An isoleucine on a β-strand of a bacterial plasmid stabilization protein lay at the heart of this site, with lysines just beyond it. The starting nanobody covered it with nonpolar side chains from CDR3.

Target sequence: MYRIIIKKRAKKFIDKLPKQEKLRLVTAIEELPNGSDIKKMKGHDDLMRLRVGDYRVVYTVDNGELIVLVIDAGNRGEIYNRY

Starting nanobody: QVQLQESGGGLVQAGGSLRLSCAASGRTEDVDVMGWYRQAPGKEREFVATINLGGSTNYADSVKGRFTISRDNAKNTVYLQMNSLKPEDTAVYYCAALEAVFRGPWSLPPKYMDYWGQGTQVTVSS

A model of the two together, with the target as the first chain:
Amino acid sequence: MYRIIIKKRAKKFIDKLPKQEKLRLVTAIEELPNGSDIKKMKGHDDLMRLRVGDYRVVYTVDNGELIVLVIDAGNRGEIYNRY
Amino acid sequence: QVQLQESGGGLVQAGGSLRLSCAASGRTEDVDVMGWYRQAPGKEREFVATINLGGSTNYADSVKGRFTISRDNAKNTVYLQMNSLKPEDTAVYYCAALEAVFRGPWSLPPKYMDYWGQGTQVTVSS
């Protein structure tokens, strides 16, 4: 079972979401590193992207320590502009 | 924006005890996990113990049963009670803090910690 660390930027975005959307996003994050709508991010070694509707979650996977590090979360446009 | 200050290090004979303290200041409201790491000369920094806001703890195998981590949330301070000290416990002990939401009391590699103190020397003589 992977440990999940959610960094400050991602936590702040998730905490601002309406309850229903927060539940949907958190449920998808809890399935990491498994799940659908997952891709490697172009030009960013080791960065992965999870899509949940209009939301994007940026994360890394450390298979040696079994850690998912959730670095960032945002709307599609916000994540595209940052990464 | 979180400053960590360790205290309580020193020289102690094998079998003895020390209590380390780490006071956090600054924007501590987002700090969830605090912990202790150590680095012996010529070695990599290694995990010792962590504690979260809820009081869940995790320990390195090498210190289980001898070290106890605790925290006083009112003082934003974490403690490491070190009993039955051995010469191999000799190291600089660093306080560390993590702002992220963390699921479960697991060992965390140093690279996942957000803030570090300057360290306090613990020397255990035989």
């Amino acid at each position: 079972m992977y440990r999940i660390i959610i960094k400050k930027r991602a936590k702040k975005f998730i905490d601002k979401l309406p309850k229903q959307e927060k539940l949907r996003l958190v449920t998808a994050i809890e399935e990491l590193p498994n799940g659908s709508d997952i891709k490697k991010m172009k030009g960013h070694d080791d960065l992965m992207r999870l899509r949940v509707g209009d939301y994007r979650v940026v994360y890394t996977v450390d298979n040696g320590e079994l850690i998912v590090l959730v670095i960032d979360a945002g709307n599609r446009g916000e994540i595209y502009n940052r990464y | 924006q979180v400053q960590l200050q360790e205290s309580g290090g020193g020289l102690v004979q094998a079998g003895g005890s020390l209590r380390l303290s780490c006071a956090a200041s600054g924007r501590t409201e987002d700090v969830d996990v605090m912990g202790w790491y150590r680095q012996a000369p010529g070695k990599e920094r290694e995990f010792v113990a962590t504690i979260n806001l809820g009081g869940s703890t995790n320990y390195a195998d090498s210190v289980k049963g001898r070290f106890t981590i605790s925290r006083d949330n009112a003082k934003n301070t974490v403690y490491l009670q070190m009993n039955s000290l051995k010469p191999e416990d000799t190291a600089v002990y660093y306080c560390a803090a993590l702002e992220a939401v963390f699921r479960g009391p697991w060992s965390l590699p140093p690279k996942y910690m957000d803030y570090w103190g300057q360290g306090t020397q613990v020397t255990v003589s035989s």

All structures and affinity changes were computed, not measured, and reflect how a prediction model rated each variant's interface. Numbering is sequential along each chain and follows no antibody scheme. Each variant was built on and compared with the best design so far, called the reference, and every mutation lay in the nanobody's CDR3.

## Proline 109 to tyrosine

Mutating proline 109 to tyrosine was expected to reduce affinity. Proline had rested against target Glu65 and Ile67. A large ring may not have fitted there, but the variant could not be placed reliably enough to tell.

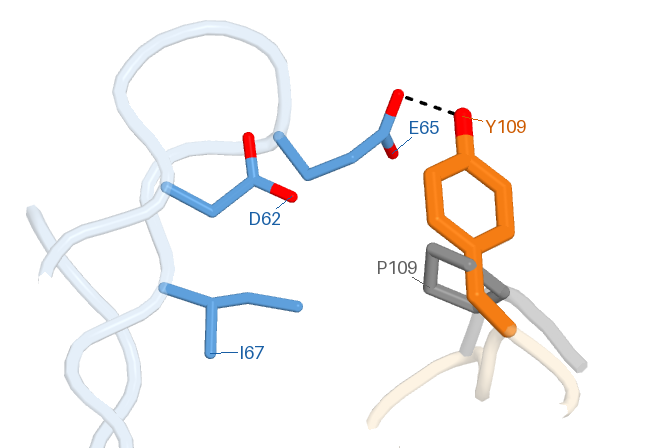
Proline 109 (old side chain, gray) to tyrosine (new, orange), with target Asp62, Glu65 and Ile67 (blue). These views use one predicted model apiece and draw its polar contacts as dashes; the text counts only contacts that most of the models share.

## Arginine 103 to valine

Arginine 103 to valine lowered predicted affinity. Arginine had hydrogen-bonded to the backbone of target Tyr2, and both packed and paired backbones with target Ile4. Valine was perhaps too short, although its binding arrangement remained uncertain.

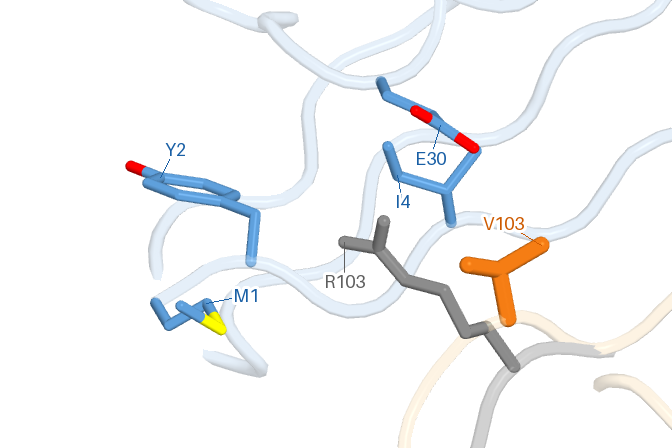
Arginine 103 to valine, with target Tyr2, Ile4 and Glu30.

## Tyrosine 112 to valine

With tyrosine 112 mutated to valine, affinity was expected to fall. Tyrosine had lain across target Ile5, Ile67 and Leu69 and hydrogen-bonded to Asp62. No dependable complex emerged for valine, which lacks both the broad ring and the hydroxyl.

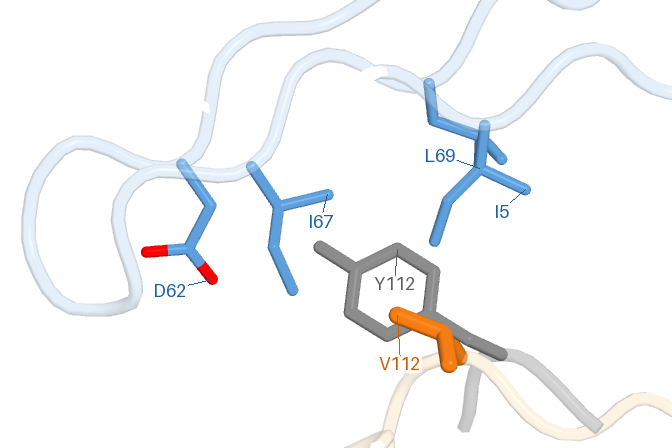
Tyrosine 112 to valine, with target Ile5, Asp62, Ile67 and Leu69.

## Serine 107 to tryptophan

Serine 107 to tryptophan left predicted affinity about the same. Both residues hydrogen-bonded to target Arg3 through their backbone, which may explain why added bulk mattered little. The starting design remained the reference.

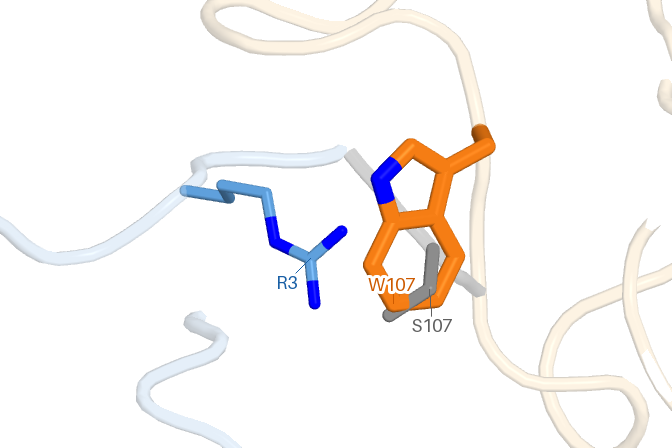
Serine 107 to tryptophan, with target Arg3.

## Phenylalanine 102 to valine

Phenylalanine 102 to valine was expected to enhance affinity greatly. The ring had packed against target Ile5, whereas valine only grazed Ile4 and Ile5. However, binder Glu99 gained a backbone hydrogen bond with target Lys8, and binder Arg103 a salt bridge with target Glu30. A smaller, strand-favoring residue may have let the loop settle along the target's strand. This variant became the reference.

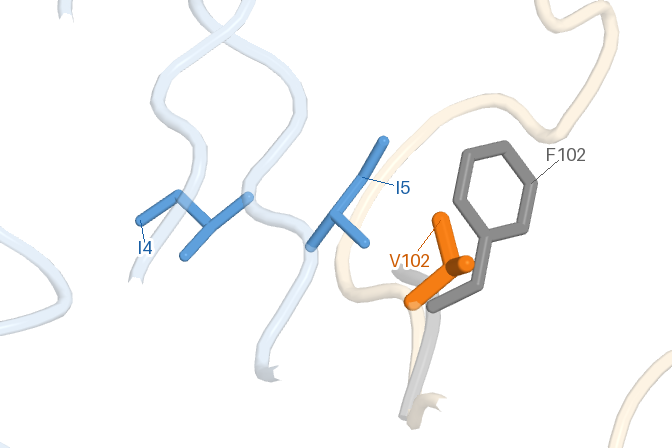
Phenylalanine 102 to valine, with target Ile4 and Ile5.

## Arginine 103 to leucine

For arginine 103 to leucine, essentially unchanged affinity was predicted. Leucine kept the backbone pairing with target Ile4 and traded the Glu30 salt bridge for packing against target Ile4 and Ile6. The exchange seemed roughly even, and arginine stayed.

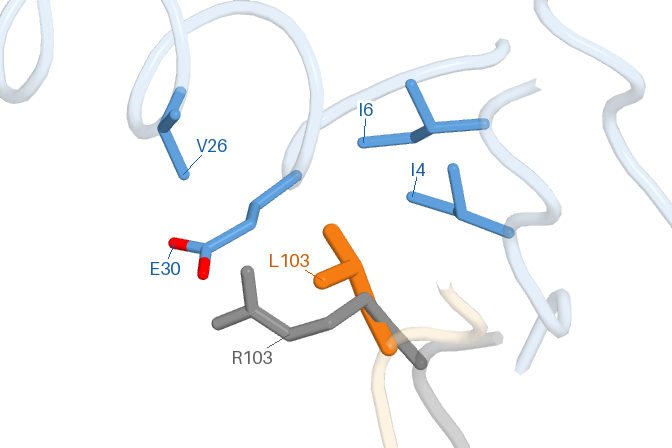
Arginine 103 to leucine, with target Ile4, Ile6, Val26 and Glu30.

## Glutamate 99 to aspartate

Glutamate 99 to aspartate was expected to reduce affinity sharply. The shorter acid retained packing and a salt bridge with target Lys8 but lost the backbone hydrogen bond, while binder Arg27 brought its positive charge near that lysine. Holding the bridge with less reach may have displaced the loop.

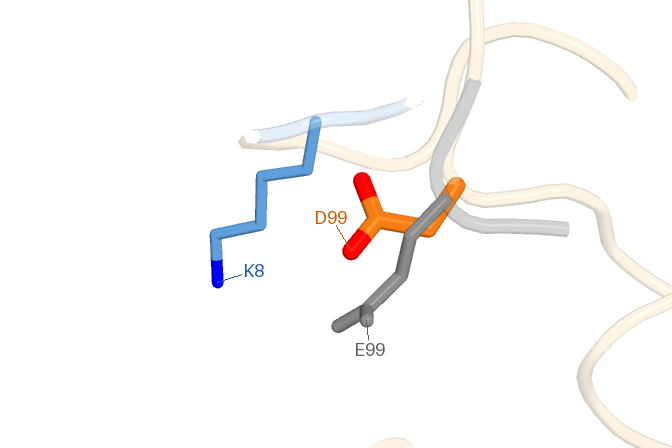
Glutamate 99 to aspartate, with target Lys8.

## Arginine 103 to tyrosine

Mutating arginine 103 to tyrosine enhanced predicted affinity. Tyrosine lay against target Ile6, giving up the backbone bond to Ile4 and the bridge to Glu30. Meanwhile, binder Asp32 replaced Asp30 and Glu99 as the salt-bridge partner of target Lys8. Either the ring's nonpolar contact or this rearrangement could have helped. Tyr103 joined Val102 in the reference.

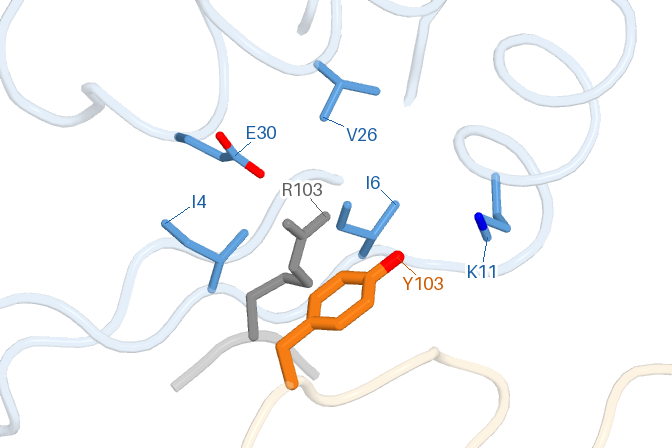
Arginine 103 to tyrosine, with target Ile4, Ile6, Lys11 and Glu30.

## Serine 107 to proline

Serine 107 to proline brought a large gain in expected affinity. In this reference serine scarcely reached target Arg3, but the backbones of Pro107 and binder Pro105 now hydrogen-bonded to it. Binder Tyr103 also gained packing and backbone pairing with target Ile4. Proline's rigid ring plausibly held the loop in a suitable shape, and the mutation was carried forward.

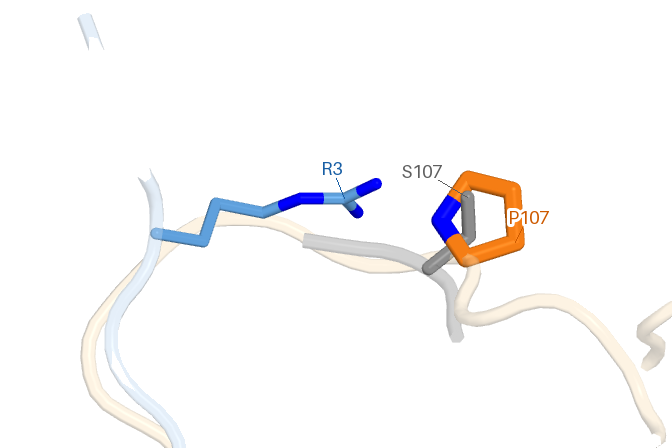
Serine 107 to proline, with target Arg3.

## Valine 101 to tyrosine

Valine 101 to tyrosine was expected to reduce affinity substantially. Backbone pairing with target Ile6 and packing against Lys11 survived. Elsewhere, binder Asp32 lost its bridge to target Lys8 and binder Tyr103 its hydrogen bond to target Lys11, suggesting that the ring crowded its neighbors.

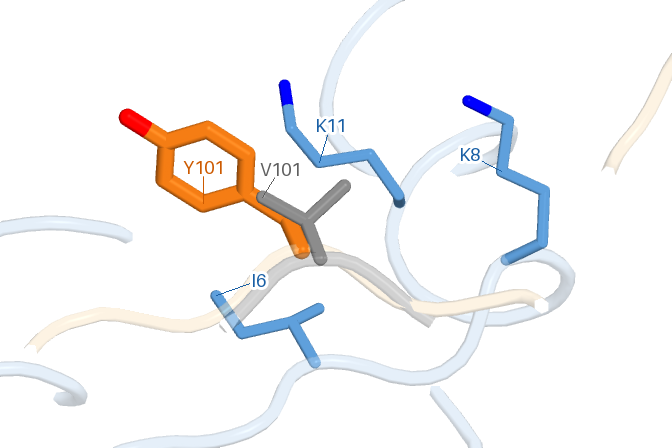
Valine 101 to tyrosine, with target Ile6, Lys8 and Lys11.

## Alanine 100 to serine

With alanine 100 mutated to serine, modelled affinity dropped steeply. Serine still packed against target Lys7 and added a hydrogen bond to it. However, target Lys8 lost its backbone bond with binder Glu99 and switched its salt bridging from binder Asp32 to Asp30 and Glu99. Satisfying the hydroxyl may have pulled the backbone out of line.

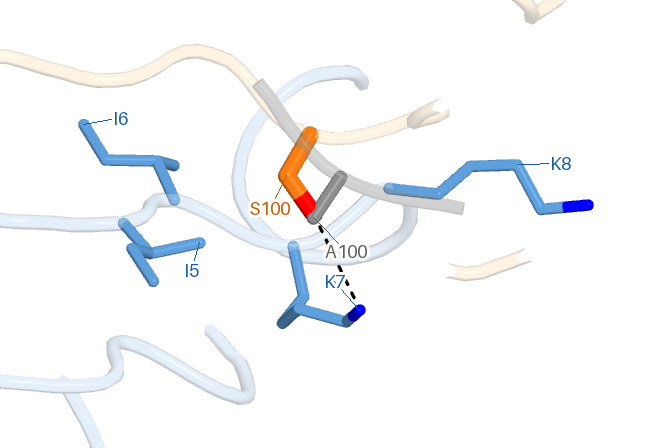
Alanine 100 to serine, with target Ile5, Ile6, Lys7 and Lys8.

## Proline 107 to tryptophan

Proline 107 to tryptophan greatly reduced predicted affinity. Its own backbone bond to target Arg3 persisted, but binder Pro105 let go of Arg3 and binder Tyr103 stopped packing against target Ile4. Proline's value therefore seemed to lie in positioning its neighbors.

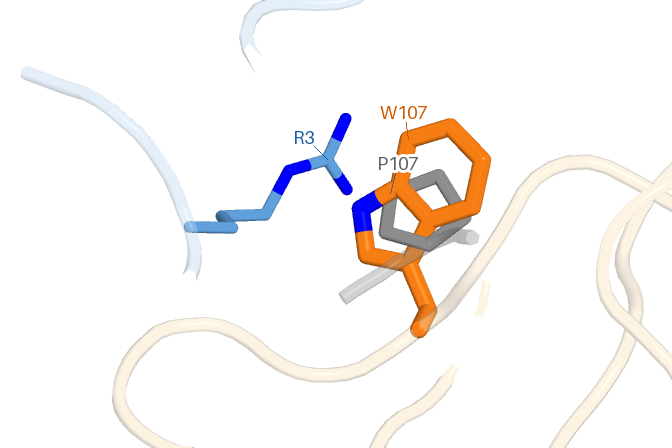
Proline 107 to tryptophan, with target Arg3.

## Proline 109 to glycine

Mutating proline 109 to glycine was expected to reduce affinity. Contact with target Glu65 nearly vanished, and the loop probably became more flexible. Together with the tyrosine variant, this suggested a preference for a compact, rigid residue.

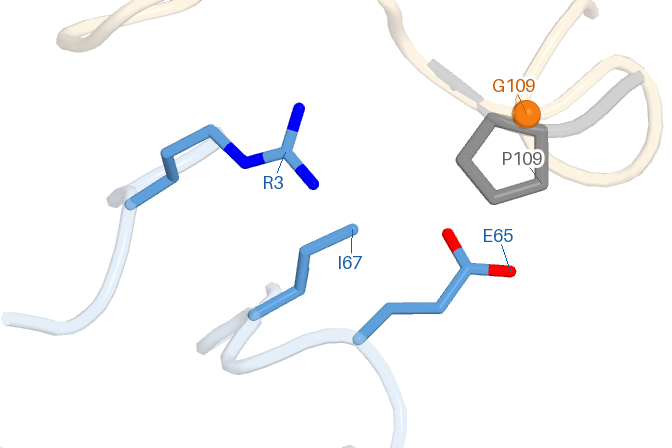
Proline 109 to glycine, with target Arg3, Glu65 and Ile67.

## Proline 107 to glutamate

For proline 107 to glutamate, a large loss of affinity was predicted. Glutamate kept the backbone bond to target Arg3 but formed no salt bridge with it. Binder Pro105 and Tyr103 lost the same contacts as with tryptophan, again pointing to loop shape.

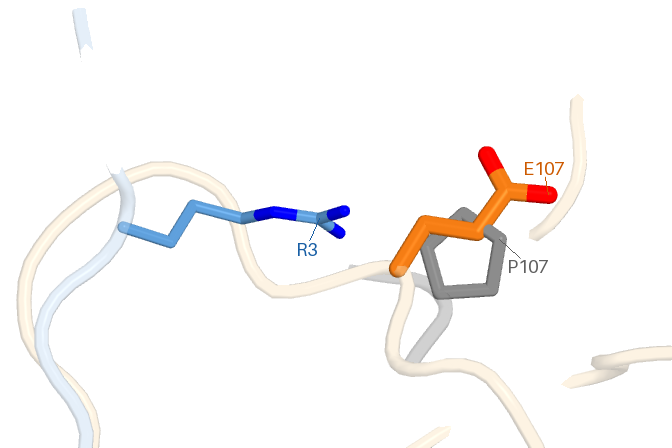
Proline 107 to glutamate, with target Arg3.

## Tyrosine 112 to phenylalanine

Tyrosine 112 to phenylalanine reduced expected affinity. The ring stayed on target Ile5 and Ile67 and touched Asp62 and Glu65, but lost the Leu69 contact and the hydrogen bond to Asp62. Binder Trp106 also replaced Pro105 against target Arg3. The hydroxyl probably helped anchor the ring.

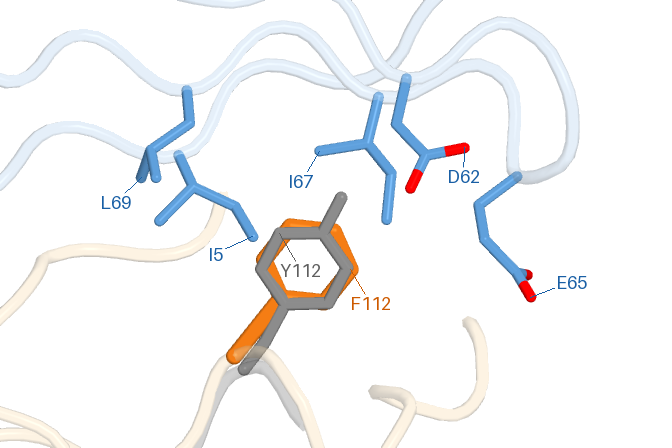
Tyrosine 112 to phenylalanine, with target Ile5, Asp62, Glu65, Ile67 and Leu69.

## Valine 101 to phenylalanine

Valine 101 to phenylalanine was expected to reduce affinity severely. Contacts with target Ile6 and Lys11 remained, while binder Asp32 parted from target Lys8. Since tyrosine behaved similarly, ring bulk was a likelier cause than the hydroxyl.

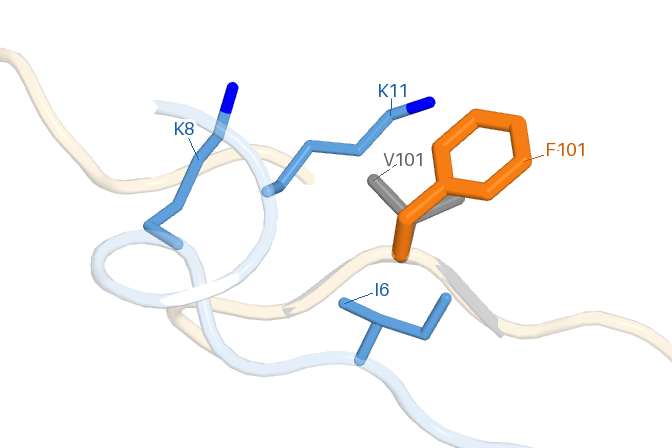
Valine 101 to phenylalanine, with target Ile6, Lys8 and Lys11.

## Aspartate 114 to tyrosine

With aspartate 114 mutated to tyrosine, predicted affinity fell far below the reference. The salt bridge to target Lys7 disappeared, and tyrosine found no lasting partner. Binder Ala100 also left that lysine, and binder Asp30 replaced Asp32 at target Lys8. The acid appeared to secure this end of the loop.

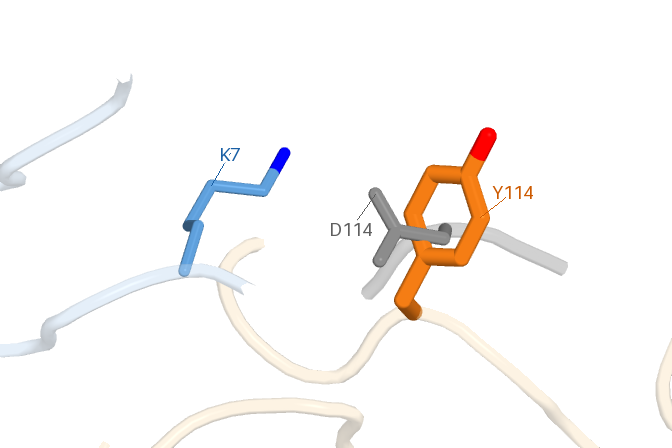
Aspartate 114 to tyrosine, with target Lys7.

## Glutamate 99 to aspartate, revisited

On the reference carrying Tyr103 and Pro107, glutamate 99 to aspartate made no appreciable difference to predicted affinity. Both acids paired backbones with target Lys8. Binder Asp32 now supplied the salt bridge, which may explain why side-chain length no longer mattered. Glutamate was retained.

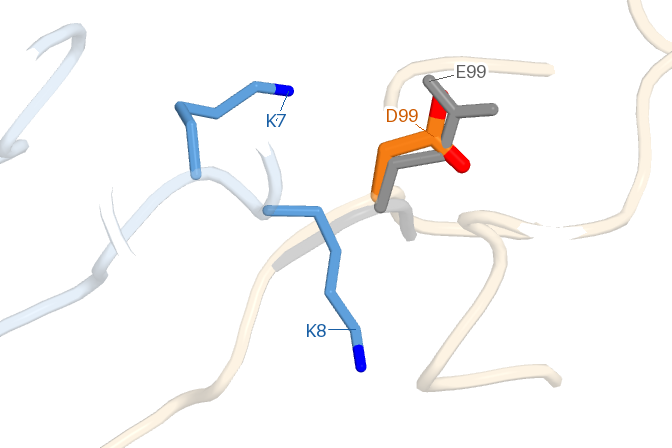
Glutamate 99 to aspartate, with target Lys7 and Lys8.

## What the predictions favored

The best design combined phenylalanine 102 to valine, arginine 103 to tyrosine and serine 107 to proline. Its interface was confidently modelled, and its expected affinity far exceeded that of the start.

Final nanobody: QVQLQESGGGLVQAGGSLRLSCAASGRTEDVDVMGWYRQAPGKEREFVATINLGGSTNYADSVKGRFTISRDNAKNTVYLQMNSLKPEDTAVYYCAALEAVVYGPWPLPPKYMDYWGQGTQVTVSS

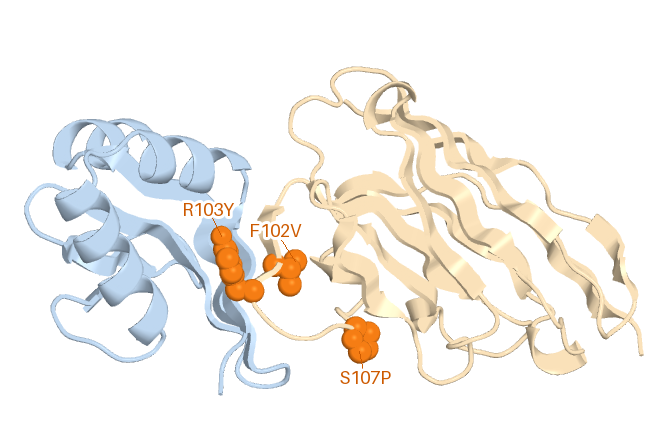
The final complex, with the target pale blue, the nanobody pale orange and the mutated side chains as orange spheres.

The predictions favored a CDR3 running along the target's strand, with binder positions 99, 101 and 103 pairing backbones with target Lys8, Ile6 and Ile4. Small nonpolar residues suited binder positions 100 to 102, tyrosine at 103 covered target Ile4 and Ile6, and prolines at 107 and 109 probably set the loop's shape. Binder position 112 did best with both a ring for target Ile5, Ile67 and Leu69 and a hydroxyl for Asp62. Acids at binder positions 32 and 114 matched target Lys8 and Lys7.

In the binder, the predictions disfavored aromatic bulk at 101 or 102, serine at 100, valine at 103, and replacements for Pro107, Pro109, Tyr112 or Asp114. Keeping or adding a local contact was often not enough when neighboring residues lost theirs.